Target, a bacterial 5-formyltetrahydrofolate cyclo-ligase: MESKAENRKKILQMLKNFSDYEKRRQNKDVLKQLTASSKWKSAKKIALYMSMPIEFNLTELFDQSDDKEILIPKCLPERQMIFAKYDKENLVRSKFGLLEPKSEIAVEPDFILVPGLIWNDEGYRIGFGGGYYDRYLANFEGSTASVLYDFQKMDFEAESHDIAVQELFIGRKNNEF

Starting minibinder, 79 residues: GKEERKRRLERELRKLFEELLEKYGVELDEEEAEQFYEEVEAFYEYHVLNIPGYDLLSFEEHFDIFEKAFEDALEEMRR

The predicted pose of the binder on its target:
Amino acid sequence: MESKAENRKKILQMLKNFSDYEKRRQNKDVLKQLTASSKWKSAKKIALYMSMPIEFNLTELFDQSDDKEILIPKCLPERQMIFAKYDKENLVRSKFGLLEPKSEIAVEPDFILVPGLIWNDEGYRIGFGGGYYDRYLANFEGSTASVLYDFQKMDFEAESHDIAVQELFIGRKNNEF
Amino acid sequence: GKEERKRRLERELRKLFEELLEKYGVELDEEEAEQFYEEVEAFYEYHVLNIPGYDLLSFEEHFDIFEKAFEDALEEMRR
């Protein structure tokens, strides 16, 4: 009997116990896969999330994406959101510590990295998003992907309203025997 | 000590959960309520783990985070 809550708690525990060394190793591996992909290379307006401490760390992408316009999410009432231009000089902090753009000018991305907690082989995800990304993705026609650590991929059945991301870039276990 | 503080917090969060069920008019049988509590707890733990210095949060700060977690979990349940 493995509920969503049980799976979420399991993965949260693994993230809590995930060593800094292994986290950095998998981050580097995954971001190399992502930036080598055709969808990433062709995208001009990329939406990145502002990583919370236990989430996949996207910091390197903010530094390595000189040829692209970086967008970040801003939450709106009624669980809506937009993406707006990232400007490190013009950020505001939400009540719960999330950095958001000061700008309210919506820009539609070409490519979105979608956050989550658990993904399956088909690209569906279980997360803590409160419905924001699911609502946005319902009418989004661009490219989507997620980045995740090796233990964040699990089998589960998606629900009828779920929207799969198009690509997964997954960390690999250390094969040094 | 730290373990006693943790137990007191858990007791208070359980009380808060029951109050929130009543406040939002959520009617669940015993098994459903326990499953929903576990969902709320997962959302809550996620938010807490993302706060630097979470060991230093006051009970009031924990209650605010828990209520947000309750609202997020409720939104997902009703989707």
């Amino acid at each position: 009997m493995e509920s969503k809550a049980e799976n979420r708690k399991k993965i949260l525990q693994m993230l809590k116990n995930f060593s800094d060394y292994e986290k950095r190793r998998q981050n580097k591996d995954v971001l190399k896969q992502l930036t080598a992909s055709s969808k990433w290379k062709s995208a001009k307006k990329i939406a990145l999330y502002m990583s919370m401490p236990i989430e996949f760390n996207l910091t390197e992408l903010f530094d390595q994406s000189d040829d692209k316009e970086i967008l970040i999410p801003k939450c709106l009432p009624e669980r809506q959101m937009i993406f707006a231009k990232y400007d490190k000089e013009n950020l505001v902090r939400s009540k719960f510590g999330l950095l958001e753009p000061k700008s309210e000018i919506a820009v539609e991305p070409d490519f979105i990295l979608v956050p989550g907690l658990i993904w399956n082989d088909e690209g569906y995800r279980i997360g803590f998003g409160g419905g924001y990304y699911d609502r946005y993705l319902a009418n989004f026609e661009g490219s989507t992907a997620s980045v995740l650590y090796d233990f964040q991929k699990m089998d589960f059945e998606a629900e009828s309203h779920d929207i799969a991301v198009q690509e997964l870039f997954i960390g690999r276990k250390n094969n040094e025997f | 000590g730290k373990e006693e503080r943790k137990r007191r917090l858990e007791r208070e969060l359980r009380k808060l959960f029951e109050e929130l069920l009543e406040k939002y008019g959520v009617e669940l049988d015993e098994e459903e309520a326990e499953q929903f509590y576990e969902e709320v707890e997962a959302f809550y733990e996620y938010h807490v783990l993302n706060i630097p210095g979470y060991d230093l949060l006051s009970f009031e700060e924990h209650f605010d985070i828990f209520e947000k977690a309750f609202e997020d979990a409720l939104e997902e349940m009703r989707r």

The site combined a target helix bearing Lys4, Arg8, Lys9, Leu12 and Lys16 with loops bearing Met52, Ile54, Arg79, Phe96 and Phe128, so it offered both positive charges and hydrophobic surface. The binder met it mainly through helix 2, with support from helix 3. All structures and binding effects described here were predicted by computation, and none was measured.

Each step mutated the best design so far, called the template. Mutations were carried forward only when the variant scored above it.

## Step 1: D72T

D72T scored below the template. In helix 3, Asp72 had formed a salt bridge with target Arg79, whereas the neutral threonine rested against target Phe96. The bridge from binder Glu75 to target Arg135 and two helix 2 contacts also disappeared, so the new packing probably did not repay the losses.

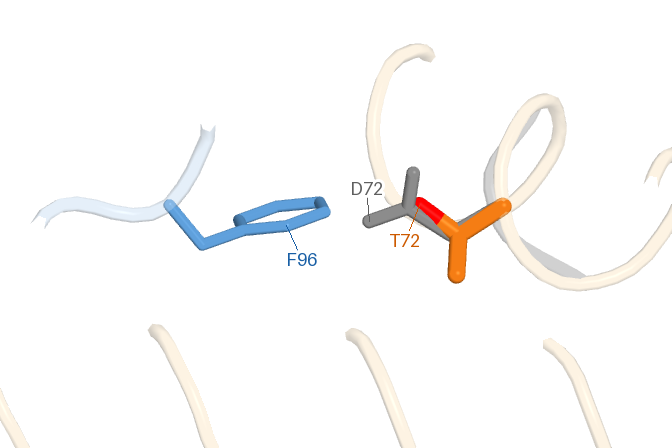
D72T beside target Phe96, with the old binder laid onto the new pose, the old side chain gray, the new one orange and the target blue. Each close-up shows one of several predicted models, with close polar atoms joined by dashes; a bond that most other predictions lack is treated as absent in the text.

## Step 2: E38D/R79Q

E38D/R79Q scored above the template and replaced it. In helix 2, Glu38 had sat near the like charge of target Glu6, while the shorter aspartate paired with target Lys9. At the binder's C terminus, arginine had made no stable contact, and glutamine grazed target Gly131. Better charge matching was a plausible cause, although neither mutation was tested alone.

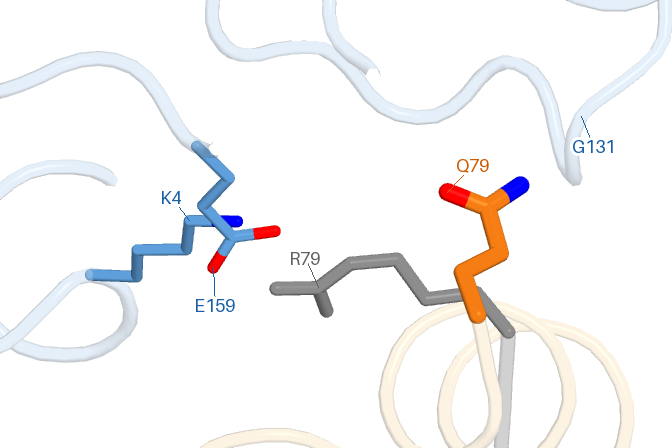
R79Q with target Lys4, Gly131 and Glu159.

## Step 3: D38F

With D38F, the design scored about level with the template, and Asp38 stayed. The ring gave up the salt bridge to target Lys9 and lay across target Ala5, Glu6 and Lys9, while binder Glu71 gained a backbone hydrogen bond to target Arg79. These gains apparently balanced the lost charge pair.

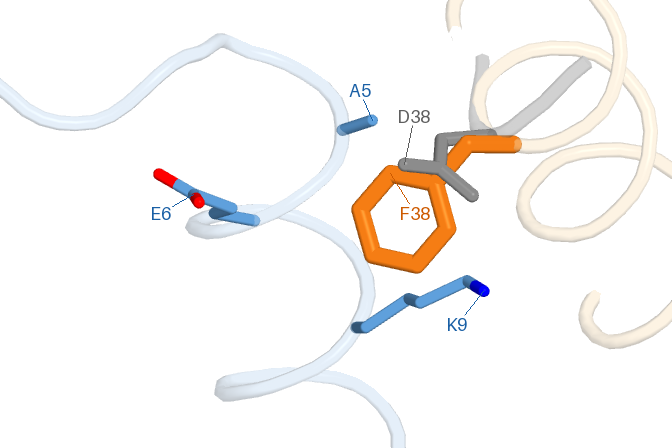
D38F with target Ala5, Glu6 and Lys9.

## Step 4: E10M/K68E

E10M/K68E scored far below the template. Position 10, in helix 1, had no lasting target contact with either side chain. In helix 3, Glu68 kept the lysine's packing against target Phe96 and added a salt bridge to target Lys95, while binder Ala42 lost touch with target Lys9. These contacts did not explain so large a drop.

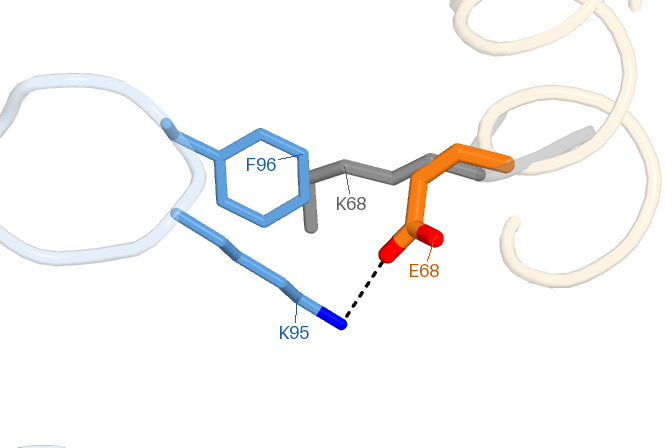
K68E with target Lys95 and Phe96.

## Step 5: V40A/H62Q

The V40A/H62Q variant fell far below the template. Neither position 40 in helix 2 nor position 62 in helix 3 engaged the target steadily, before or after, so the interface offered no explanation. The mutations may have disturbed the packing between the binder's own helices.

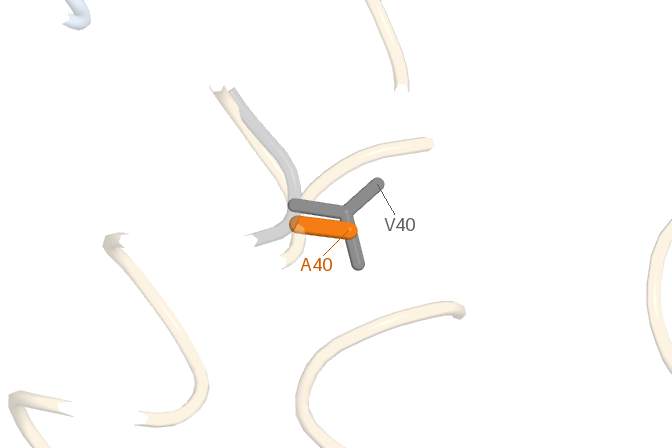
V40A, with no target residue near enough to be drawn.

## Step 6: A42L

A42L scored below the template. Ala42, in helix 2, had nestled against target Arg8 and Lys9; leucine touched Ala5, Lys9 and Phe128. Two polar contacts appeared elsewhere, but binder Asp38, Glu39 and Glu41 each lost an interaction with the target helix. The larger side chain probably upset a close fit.

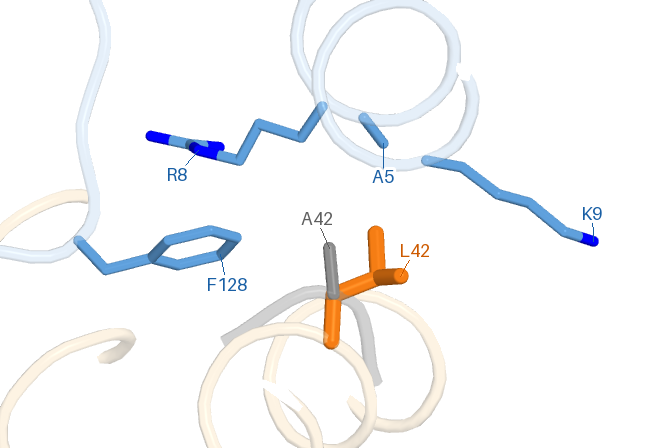
A42L with target Ala5, Arg8, Lys9 and Phe128.

## Step 7: D64E

D64E made no real difference to the score and was not kept. Both acids formed a salt bridge from helix 3 to target Lys95, whose flexible side chain could presumably accommodate the extra methylene.

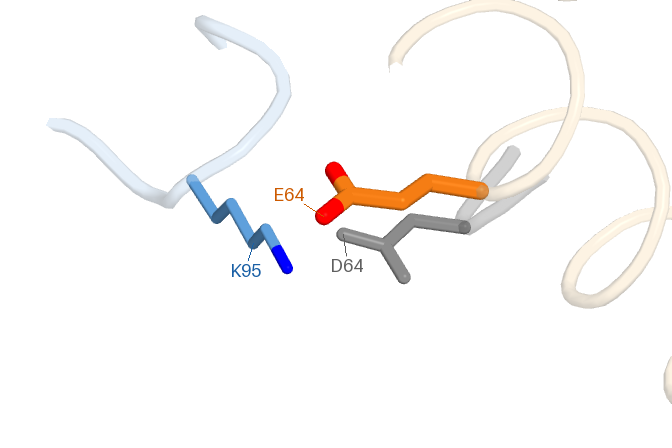
D64E with target Lys95.

## Step 8: E39D/F43S

Together, E39D/F43S in helix 2 scored below the template. Asp39 preserved the salt bridge to target Arg8 but lost the glutamate's packing against target Lys4 and Ala5 and its hydrogen bond to the Ala5 backbone. Ser43 still met target Phe128 but, unlike phenylalanine, missed Arg8. Shortening either side chain could have loosened the fit.

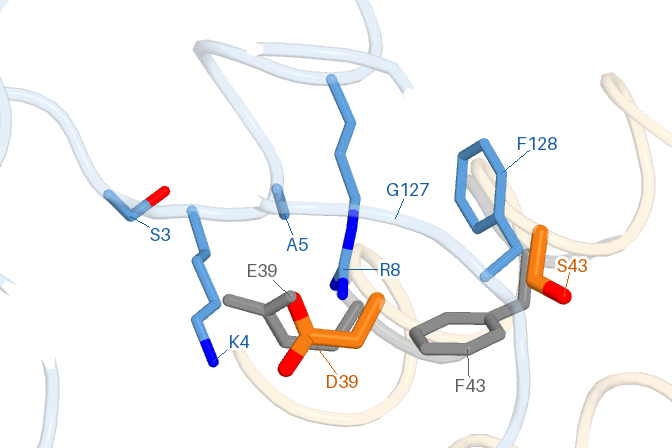
E39D/F43S with target residues including Lys4, Ala5, Arg8 and Phe128.

## Step 9: E45W/N50W

E45W/N50W scored far below the template. In helix 2, Glu45 had leaned on target Leu12, and Asn50 had fitted against target Met52, Pro53 and Ile54, hydrogen bonding to the Ile54 backbone. The variant could not be placed reliably on the target, so its contacts were unknown. One or both tryptophans may have been too bulky.

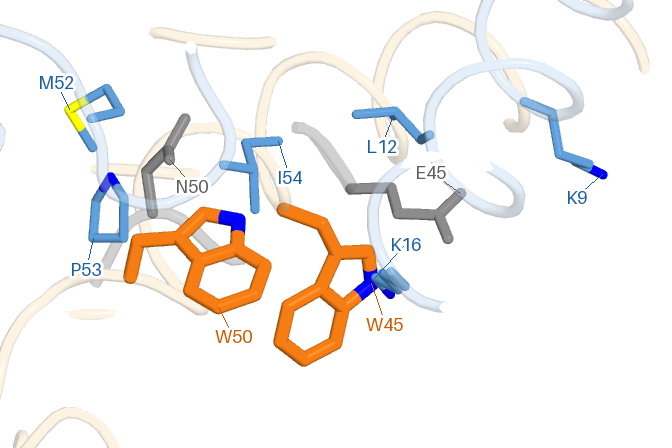
E45W/N50W with target Lys9, Leu12, Lys16, Met52, Pro53 and Ile54.

## Step 10: E41T/Y46M

E41T/Y46M, both in helix 2, landed far below the template. Thr41 reduced a salt bridge and packing with target Lys9 to a hydrogen bond. Tyr46 had touched target Leu12, Ile54 and Phe128 and hydrogen bonded to Glu55, whereas methionine reached only Met52 and Phe128. Binder Asn50 also lost its hold on target Ile54. Tyrosine's broad ring and polar tip seemed well suited here, though its loss could not be separated from that of Glu41.

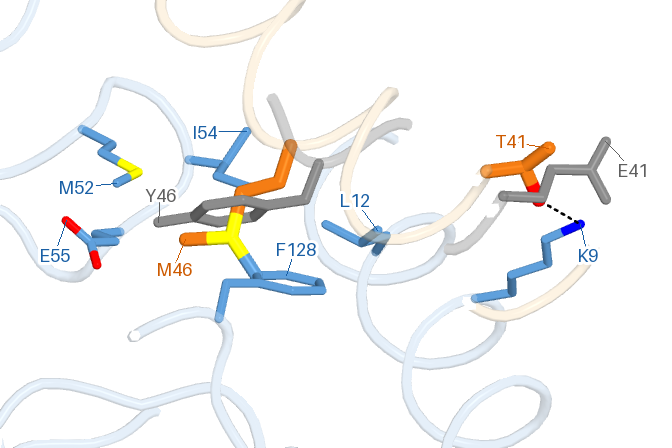
E41T/Y46M with target Lys9, Leu12, Met52, Ile54, Glu55 and Phe128.

## Step 11: E45M/H47F

E45M/H47F, both in helix 2, scored above the template and was carried forward. Glu45 had touched only target Leu12, but methionine spread across Lys9, Leu12 and Gln13. Position 47 made no stable target contact in either form. The gain came despite the loss of two helix 3 salt bridges, perhaps because a flexible, nonpolar side chain suited the leucine and the carbon stems of its neighbours. Phe47 could also have contributed.

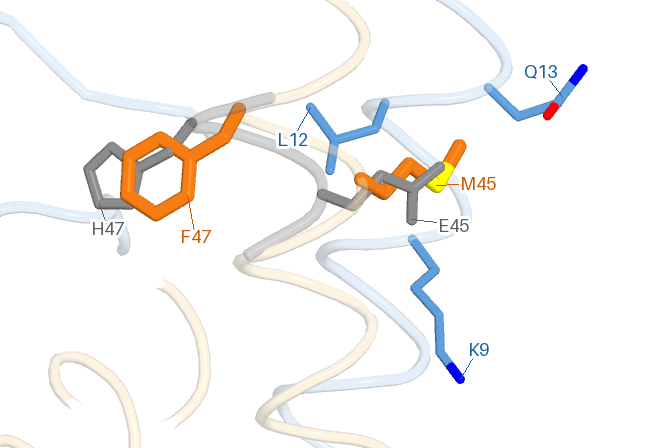
E45M/H47F with target Lys9, Leu12 and Gln13.

## Step 12: Y54K/E76Q

Y54K/E76Q scored below the new template. In a binder loop, Tyr54 had brushed target Lys16, and lysine kept no such contact. In helix 3, Gln76 exchanged a salt bridge with target Arg8 for a hydrogen bond, while binder Phe43 and Met45 each lost some packing. Removing an acid and adding a base probably suited this positive site poorly.

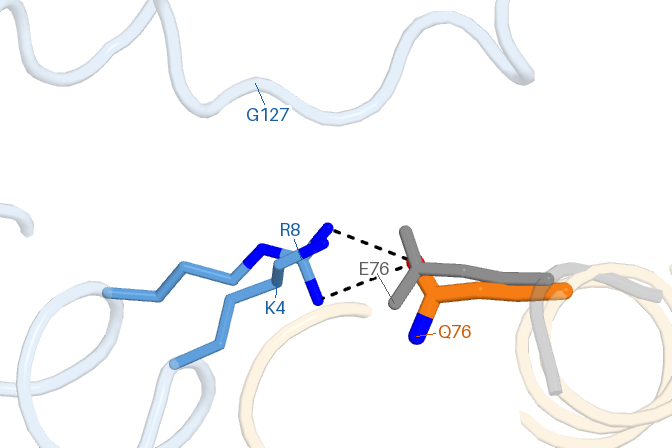
E76Q with target Lys4, Arg8 and Gly127.

## Step 13: E41A/F43V

With E41A/F43V, the score dropped far below the template's. Ala41 lost all of the glutamate's contact with target Lys9, and binder Asp38 and Met45 let go of that lysine too. Val43 only skimmed target Phe128, where phenylalanine had pressed against both it and Arg8. Helix 3 regained two salt bridges, which apparently could not make up for the losses along helix 2.

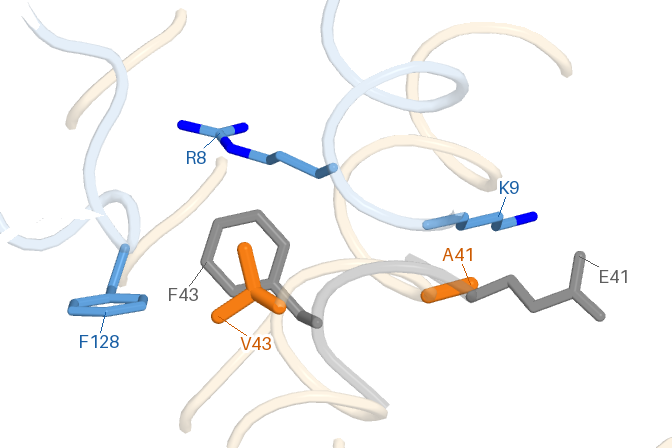
E41A/F43V with target Arg8, Lys9 and Phe128.

## Step 14: D38E/M45E

D38E/M45E, which restored two starting residues, scored far below the template. Glu38 lost the aspartate's salt bridge to target Lys9, and Glu45 retained only target Leu12 of the methionine's partners. Weaker engagement of the target helix was the likely cost, and again the return of helix 3 salt bridges did not rescue the design.

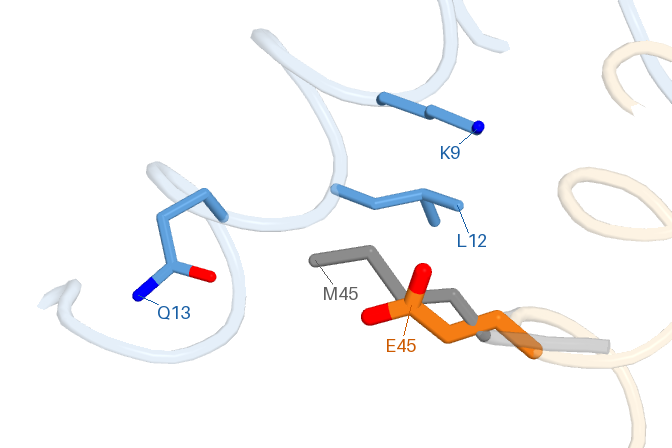
M45E with target Lys9, Leu12 and Gln13.

## Step 15: E10M

E10M alone scored above the template and was kept. Neither glutamate nor methionine at this helix 1 position held a target contact, and binder Phe43 and Met45 each lost some packing, so the contacts left the gain unexplained. An effect on the binder's own fold was possible. The result pointed to K68E as the likely problem in step 4, although the template had since changed.

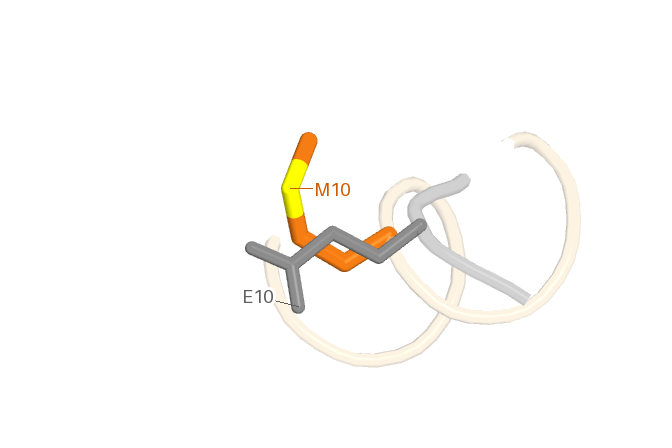
E10M, with no target residue close enough to appear.

## Step 16: M45E

On its own, M45E scored far below the template. Methionine had covered target Lys9 and Leu12, while glutamate touched only Leu12, and other contacts shifted in both directions. This single mutation showed that methionine mattered to the prediction, probably because covering a leucine with a charged group carries a cost in shedding water.

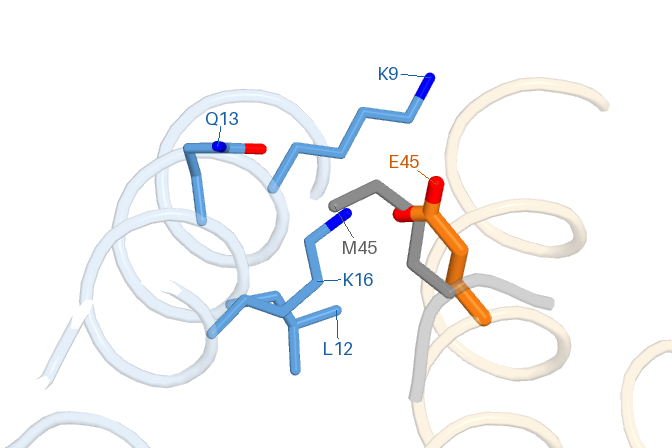
M45E with target Lys9, Leu12, Gln13 and Lys16.

## The final design

The best design came from step 15 and carried E10M/E38D/E45M/H47F/R79Q. It scored far above the starting design, with a confidently predicted interface.

Final sequence: GKEERKRRLMRELRKLFEELLEKYGVELDEEEAEQFYDEVEAFYMYFVLNIPGYDLLSFEEHFDIFEKAFEDALEEMRQ

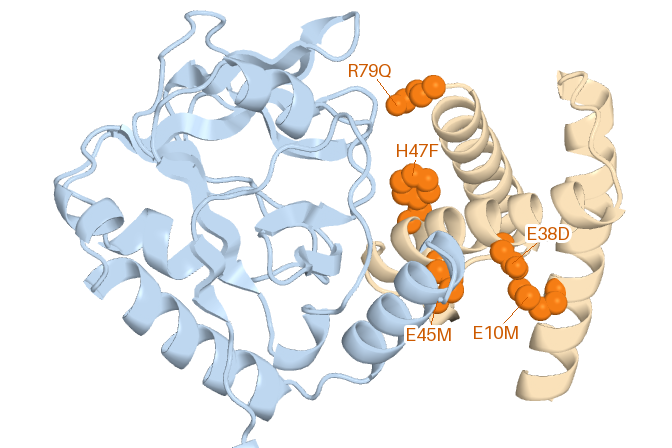
The final complex, with the target pale blue, the binder pale orange and side chains that differ from the start as orange spheres.

The predictions favored a binder whose helix 2 matched acids to the target's bases and nonpolar groups to its hydrophobic patch. Binder Asp38 and Glu41 paired with target Lys9, although phenylalanine served about as well at 38, and binder Glu39 paired with target Arg8. A small Ala42, an aromatic Phe43 and Tyr46, and a nonpolar Met45 and Leu49 together covered target Leu12, Ile54 and Phe128. Binder Tyr46 and Asn50 added hydrogen bonds to target Glu55 and the Ile54 backbone. From helix 3, Lys68 lay against target Phe96, Glu75 paired with target Arg79, and Glu76 with target Lys4 and Arg8.

Single mutations argued against glutamate at 45, leucine at 42 and threonine at 72. Paired mutations suggested, less surely, avoiding smaller side chains at 39, 41 and 43, methionine at 46, tryptophans at 45 and 50, an acid at 68 and loss of the acid at 76. Positions without target contacts also counted, since the predictions favored methionine at 10 and disfavored V40A/H62Q.